# Designing a nanobody against an OmpR/PhoB-type domain

The target is an OmpR/PhoB-type domain-containing protein from Streptomycetaceae.

Target sequence: MTLYFQVLGPLEARRNAESITPQPTKIRALTALLCVKAGSVVSRDFLLDALWAEHPPRTARTALQVYISRLRKHLDVHGGFAHRLVTKPHGYVLELKPEELDLHRFELYVGQAKAAQAMGHEVEALRCWQAACALWRGPALADLRGLPIFDNLARQLDERRLNALEQRIALEVLLGHGNGIIGELYGLVAEYPLWENLHCQLMIALYRNGRVAEALQVYQKIRESLVRELGLEPGEQIRRLHGSVLARDPRLGSRYLDARAA

Starting nanobody, numbered sequentially along the chain: QVQLQESGGGLVQPGGSLRLSCAASGLTLEITAMSWYRQAPGKERELVATTFSRAGPPQYADSVKGRFTISRDNAKNTVSLQMNSLKPEDTAVYYCNLKARNKYYYVQYWGQGTQVTVSS

Backbone model:
Amino acid sequence: MTLYFQVLGPLEARRNAESITPQPTKIRALTALLCVKAGSVVSRDFLLDALWAEHPPRTARTALQVYISRLRKHLDVHGGFAHRLVTKPHGYVLELKPEELDLHRFELYVGQAKAAQAMGHEVEALRCWQAACALWRGPALADLRGLPIFDNLARQLDERRLNALEQRIALEVLLGHGNGIIGELYGLVAEYPLWENLHCQLMIALYRNGRVAEALQVYQKIRESLVRELGLEPGEQIRRLHGSVLARDPRLGSRYLDARAA
Amino acid sequence: QVQLQESGGGLVQPGGSLRLSCAASGLTLEITAMSWYRQAPGKERELVATTFSRAGPPQYADSVKGRFTISRDNAKNTVSLQMNSLKPEDTAVYYCNLKARNKYYYVQYWGQGTQVTVSS
């Protein structure tokens, strides 16, 4: 019997290959909160605020107990997992093995990627960052957004996705794979028009592929966006890169490994 | 959760003054700009004034230059709009707007709005 929950996207639950995802919205929300905080006690007050923020029924505490009972029964019927949902004096904990949650697998790959980078093993680090990114099926908790607590929690998870994406892209460009991801990079800078590091990676990839005019246009577009939206000029790193592109610096045309090997 | 509390709206005679205030709380992102917008009945929401966290002068809509002054208290995350020489055309719901960022993206937050009415 293999239990697996996914929160890096819409909430999903599986036993072996069979979907056991709870369908009622409140049960889905409860499951997601317990999964994101798996192994830690989630307080009753936090759960009440998460599920009923603006419009709590007079019996919200009783309703929470009913939802916990329903989730426990659901886990029991679909594989005898009721014991994983533990009642504590101040709340509830969902106990999961490390392999039973995509978020825990993501954290493992991120740790492995960072360890490989610290040892100078860039190819292995890229494989780990790629594996970490591949766990994402979309925005975190996509089907549960709309309540303030879920919006904030999902944003925090999405920022971890964006960091992993940044690391993967930086290594792909560093290792000479930039040409193959230019299309992806254009899509990402359209989605994130103020993300300076990402624009740097696109500029490098374009320059190395002989697309110098486009690299210069990428810089001008983010500068315009920063000034218009935030009243900011571009940071030093992207300004230096822009200067190097203008000067046709030969070091941009080779693999960008010598600065990192030092 | 981010909250914007607006205050200072009301009814005033032409030529009068009002001071709007907006305080931000619960923010974990870096504030980049605080602004006032307004929306008169049947019109689109329009920018009135903006102040940026970085150096540089505030920006104003042409229709309010010389009459309105935006100011900001960084320690309290508060923005104010001093509105002098008010005209009937200034009648609108005034909204506080806050822009904040991290290194990936920015977000906007809006207040609930405060009514300003300028009439005899």

All structures and binding effects here come from computation, and none is an experimental measurement.

## Round 1

F52E+Y104W makes the nanobody's predicted binding much weaker. In the starting design, F52 of CDR2 rests on target L230 and G231, while Y104 of CDR3 lies against target L162, N163 and W195. The variant cannot be placed reliably. A charge beside leucine or an oversized ring could each be responsible.

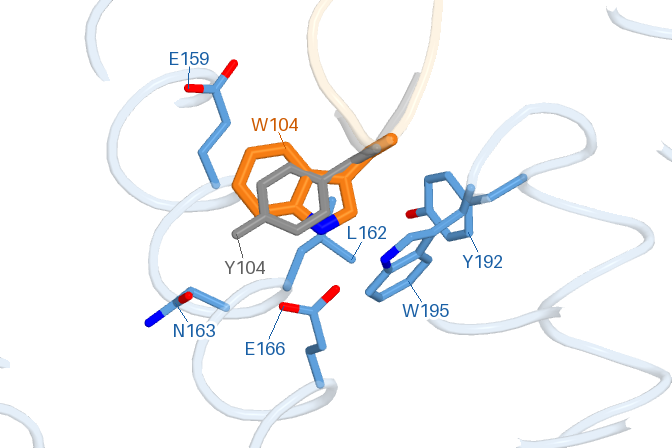
Y104W near target L162, N163 and W195, with the old side chain gray, the new one orange and target residues blue. These views use one predicted model apiece and draw its polar contacts as dashes; a bond that most other predictions lack is treated as absent in the text.

## Round 2

With K103R+V107Y, predicted binding is weaker. In CDR3, K103 forms a salt bridge with target E166, and V107 has no lasting contact. Arginine keeps the charge, yet no dependable complex emerges, so the contacts leave the loss unexplained.

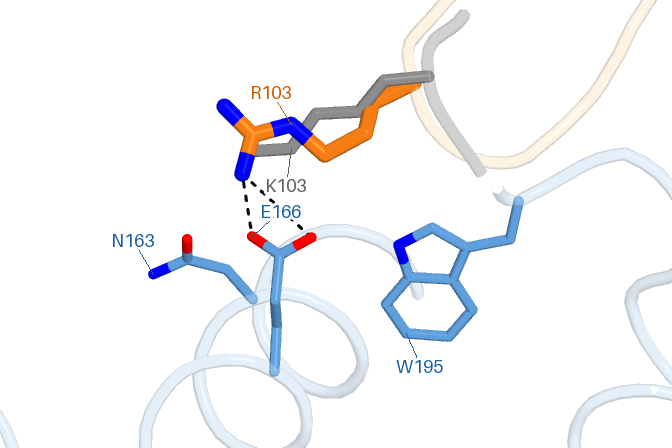
K103R near target N163, E166 and W195.

## Round 3

Y104F+Y106L leaves predicted binding about the same, and the starting design remains the current lead. F104 keeps the tyrosine's partners and adds target E159, suggesting the hydroxyl is dispensable. In CDR3, L106 still meets target L194 and E229, but gives up Y106's contact with L230 and hydrogen bond to E229.

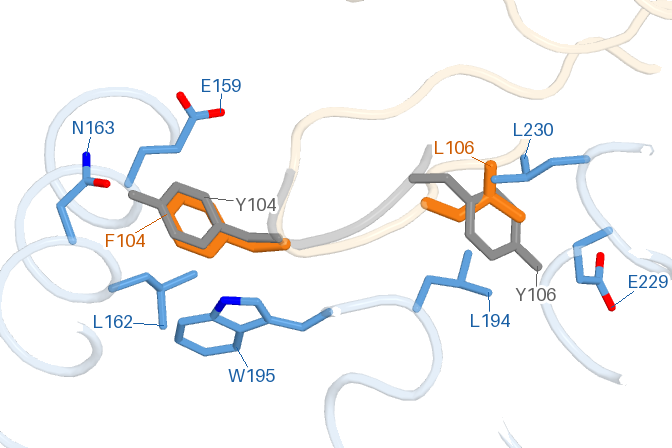
Y104F+Y106L among target L162, L194, W195 and E229.

## Round 4

Predicted binding weakens with Y104F+Y105F, and the variant's placement is uncertain. Y105 of CDR3 lies against target E159 and L162 and hydrogen-bonds to E159, which phenylalanine cannot do. Since round 3 tolerates F104, position 105 is the likelier cause.

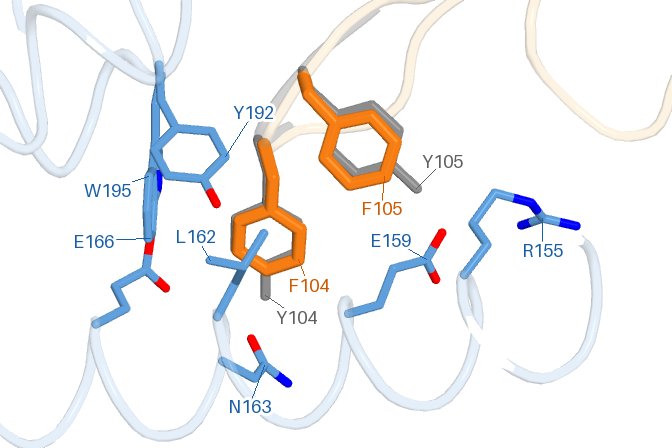
Y104F+Y105F near target E159, L162 and W195.

## Round 5

T32N+Y109F gives stronger predicted binding and becomes the current lead. N32 in CDR1 touches target L230 as threonine did, and CDR3 position 109 has no steady partner before or after. Elsewhere, binder R101 gains contact with target E196 and Y104 with E159, while Y106 leaves L230. The benefit may be an indirect adjustment of CDR3.

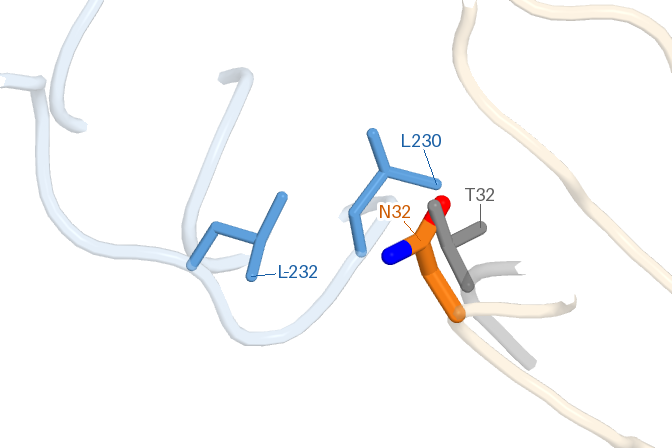
T32N beside target L230 and L232.

## Round 6

R101K+V107Y strengthens predicted binding, and both mutations are carried forward. In CDR3, R101 has a hydrogen bond to target L194's backbone and a salt bridge with E196. K101 gives these up and lies among L194, L226 and L230, where its slim hydrocarbon stem may fit better. Y107 just grazes target R155. Binder K99 also settles against target E229, and Y105 loses its hydrogen bond to E159.

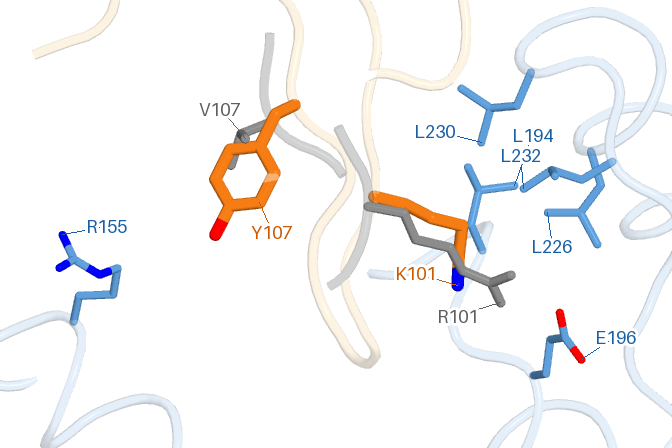
R101K+V107Y near target R155, L194, L226 and L230.

## Round 7

Predicted binding is far weaker for F52Y+A55S+Y106G, which has no trustworthy placement. Glycine removes the side chain that covers target L194 and L230 and hydrogen-bonds to E229, probably also loosening CDR3. In CDR2, Y52 adds a hydroxyl at the site against target L230, while A55 has no regular contact to lose. The effects cannot be separated.

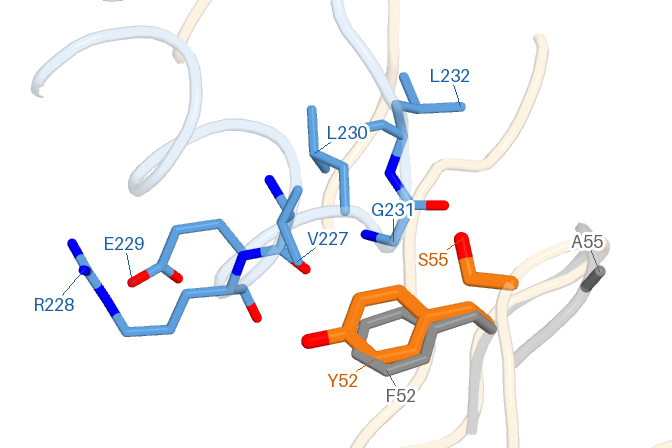
F52Y+A55S overlaid on the earlier pose, near target L230, G231 and L232.

## Round 8

F52L+Y105N also sharply weakens predicted binding, leaving the complex unresolved. Two rings disappear: F52 from target L230 and G231, and Y105 from target E159, L162 and Y192. The smaller replacements plausibly cover too little of these surfaces.

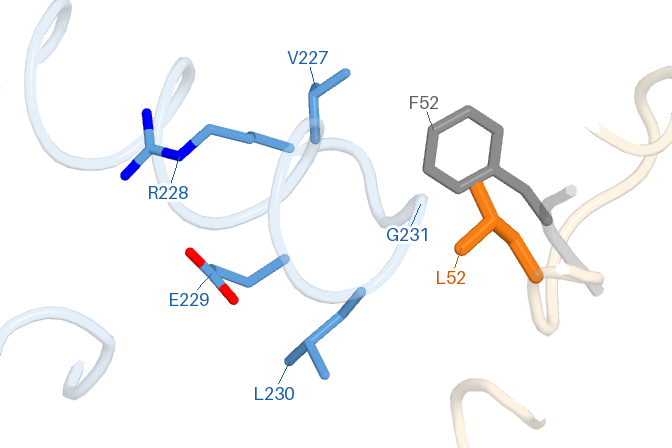
F52L near target E229, L230 and G231.

## Round 9

For N32W+K99R, predicted binding is much weaker. N32 sits against target L230, and K99 of CDR3 against target E229. Both replacements are bulkier and may crowd these adjacent residues, though the model offers no reliable arrangement to check.

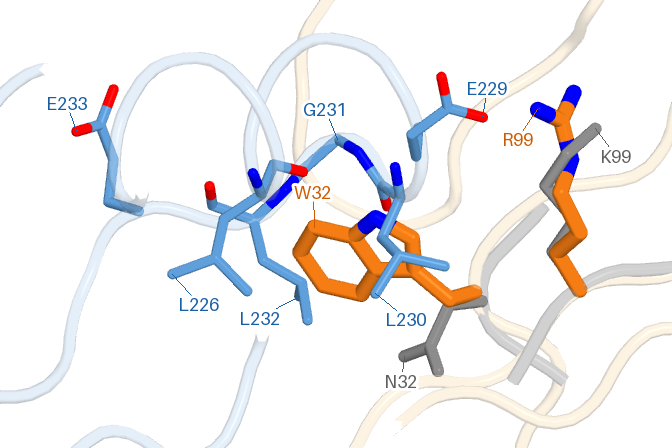
N32W+K99R overlaid on the earlier pose, near target E229, L230 and L232.

## Round 10

A large drop in predicted binding follows N32Q+A33I, again without a credible placement. In CDR1, N32 touches target L230 and A33 only brushes E229 and L230. Both side chains grow, so space here may be limited.

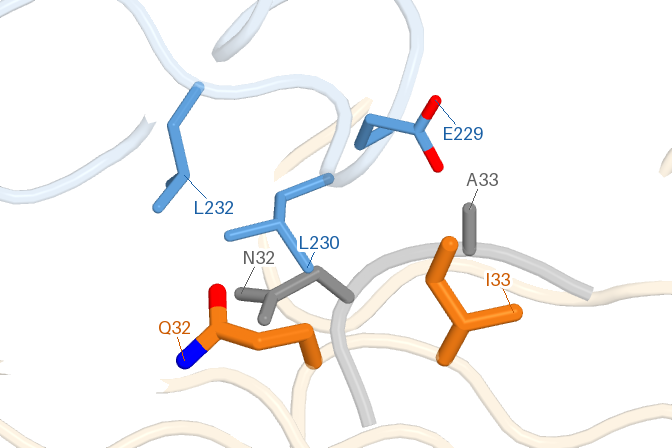
N32Q+A33I beside target E229, L230 and L232.

## Round 11

A33Q+K103M yields far weaker predicted binding and an uncertain complex. Uncharged methionine cannot preserve K103's salt bridge with target E166, and glutamine enlarges binder position 33 near target E229 and L230. Either could be costly.

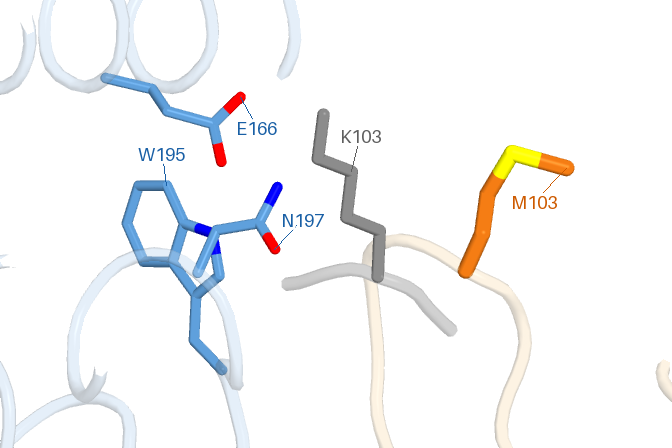
K103M overlaid on the earlier pose, near target E166, W195 and N197.

## Round 12

Predicted binding is stronger with N102S+K103R+Y107D, which becomes the current lead. D107 turns a glancing contact with target R155 into a salt bridge, R103 keeps the bridge to E166, and S102 drops a faint CDR3 contact with E159. Binder K101 also pairs with target E196, and K99 reaches L230. The new charge pairs are a plausible explanation, although no mutation is isolated. Both K103R and V107Y from round 2 have now appeared in improved designs, so context seems to matter.

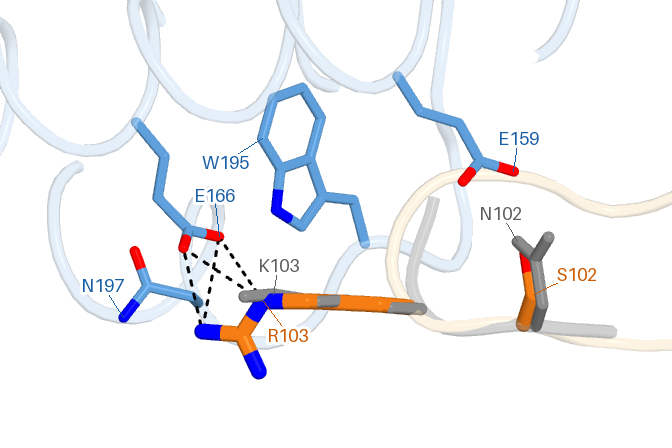
N102S+K103R near target E159, E166 and W195.

## Round 13

K101R+D107Y leaves predicted binding much weaker. Y107 still touches target R155 but cannot form the salt bridge. R101 keeps the bridge to target E196 and hydrogen-bonds to L194's backbone, yet loses lysine's packing against L194 and L226. Binder K99 and Y105 also leave target L230 and R155, respectively. The lost charge pair and poorer packing may both contribute.

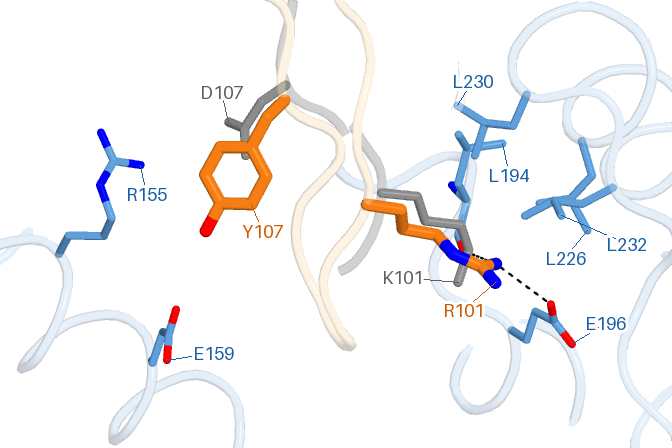
K101R+D107Y near target R155, L194, E196 and L226.

## Round 14

With R103K+Y104L, predicted binding weakens greatly. L104 retains target L162 and W195 but no longer reaches E159 or N163. K103 merely skims target W195, without a bridge to E166, and binder K101 loses its bridge to E196. Lysine paired with E166 in earlier leads, so the missing ring at 104 may be what unsettles the loop.

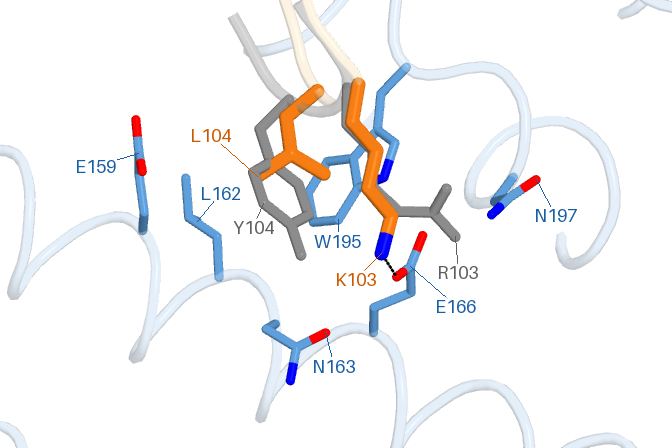
R103K+Y104L near target L162, N163, E166 and W195.

## Round 15

K101L+Y104V+Y105Q produces much weaker predicted binding. L101 keeps target L194 and L230 but loses L226 and the E196 salt bridge. V104 leaves target E159 and N163, and Q105 only grazes Y192 and L194. Binder D107's bridge to R155 also breaks. V104 gains contact with Y192 and a backbone hydrogen bond with W195, and R103 pairs with E159, but these apparently cannot compensate.

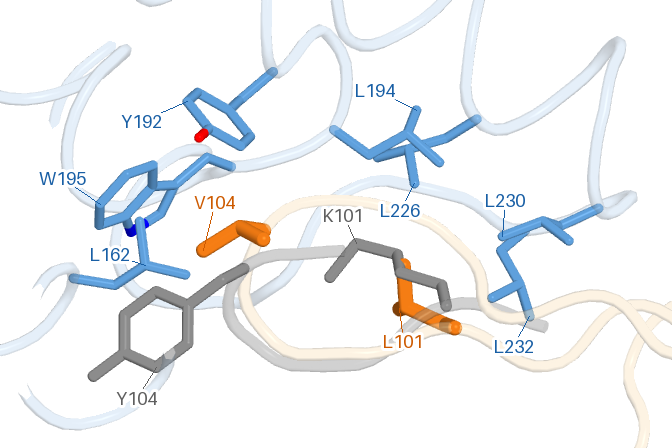
K101L+Y104V among target L162, L194, W195 and L230.

## Round 16

Predicted binding is far weaker with K101N+Y104F. F104 preserves the tyrosine's contacts, and binder R103 gains a hydrogen bond to target N163. Short, neutral N101, however, keeps only target L230, losing L194, L226 and the E196 salt bridge. With F104 tolerated in round 3, position 101 is the probable cause.

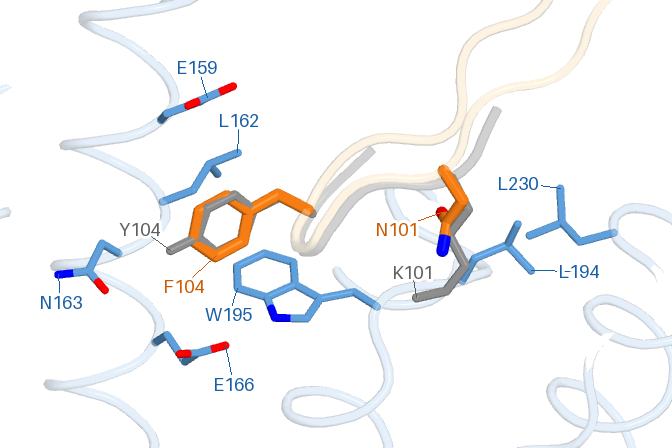
K101N+Y104F near target L162, L194, W195 and L230.

## Round 17

R103K+Y106L leaves predicted binding essentially unchanged and is not carried forward. K103 maintains the salt bridge with target E166. L106 keeps target L194 and trades E229, including the hydrogen bond, for L230. Binder K101 gains a hydrogen bond to L194's backbone, while Y104 leaves N163. As in round 3, leucine seems an adequate nonpolar substitute at 106.

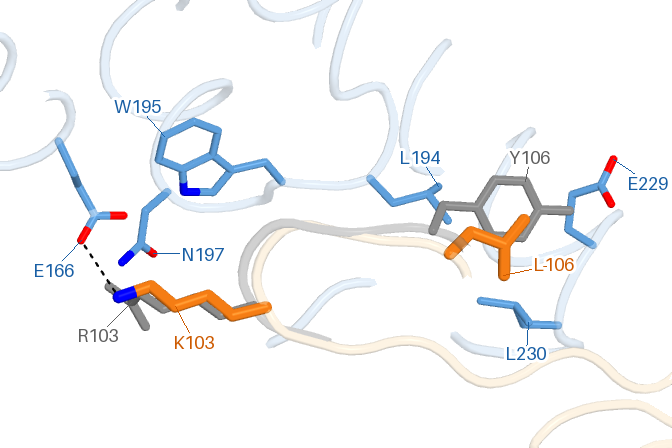
R103K+Y106L near target E166, L194, E229 and L230.

## What the predictions favor

The best design comes from round 12 and carries T32N+R101K+N102S+K103R+V107D+Y109F. Its modelled interface is confident, and its predicted binding is much stronger than at the start.

Final sequence: QVQLQESGGGLVQPGGSLRLSCAASGLTLEINAMSWYRQAPGKERELVATTFSRAGPPQYADSVKGRFTISRDNAKNTVSLQMNSLKPEDTAVYYCNLKAKSRYYYDQFWGQGTQVTVSS

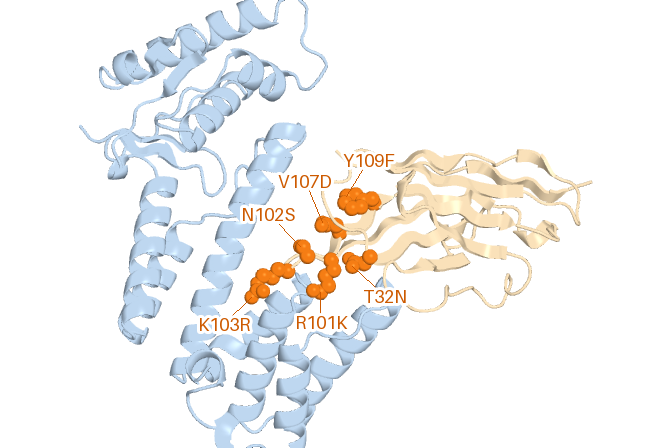
The final complex, with the target pale blue, the nanobody pale orange and side chains differing from the start as orange spheres.

CDR3 carries most of the interface, and the predictions favor matching the target's charges with it. Binder position 101 prefers lysine, whose stem meets target L194, L226 and L230 while its tip pairs with E196. Position 103 suits lysine or arginine opposite target E166, and 107 suits aspartate opposite R155.

The predictions also favor covering nonpolar surface: an aromatic ring at binder 104 against target L162 and W195, tyrosine at 105 against L162 and Y192, and tyrosine or leucine at 106 against L194. Around target L230, they favor keeping the binder's F52, K99 and compact N32 and A33.

Changes to avoid are enlarging binder positions 32 and 33, replacing F52, removing the rings at 104 or 105, putting glycine at 106, and neutralizing 101, 103 or 107. Each was tried only alongside other mutations, so these individual preferences remain inferences.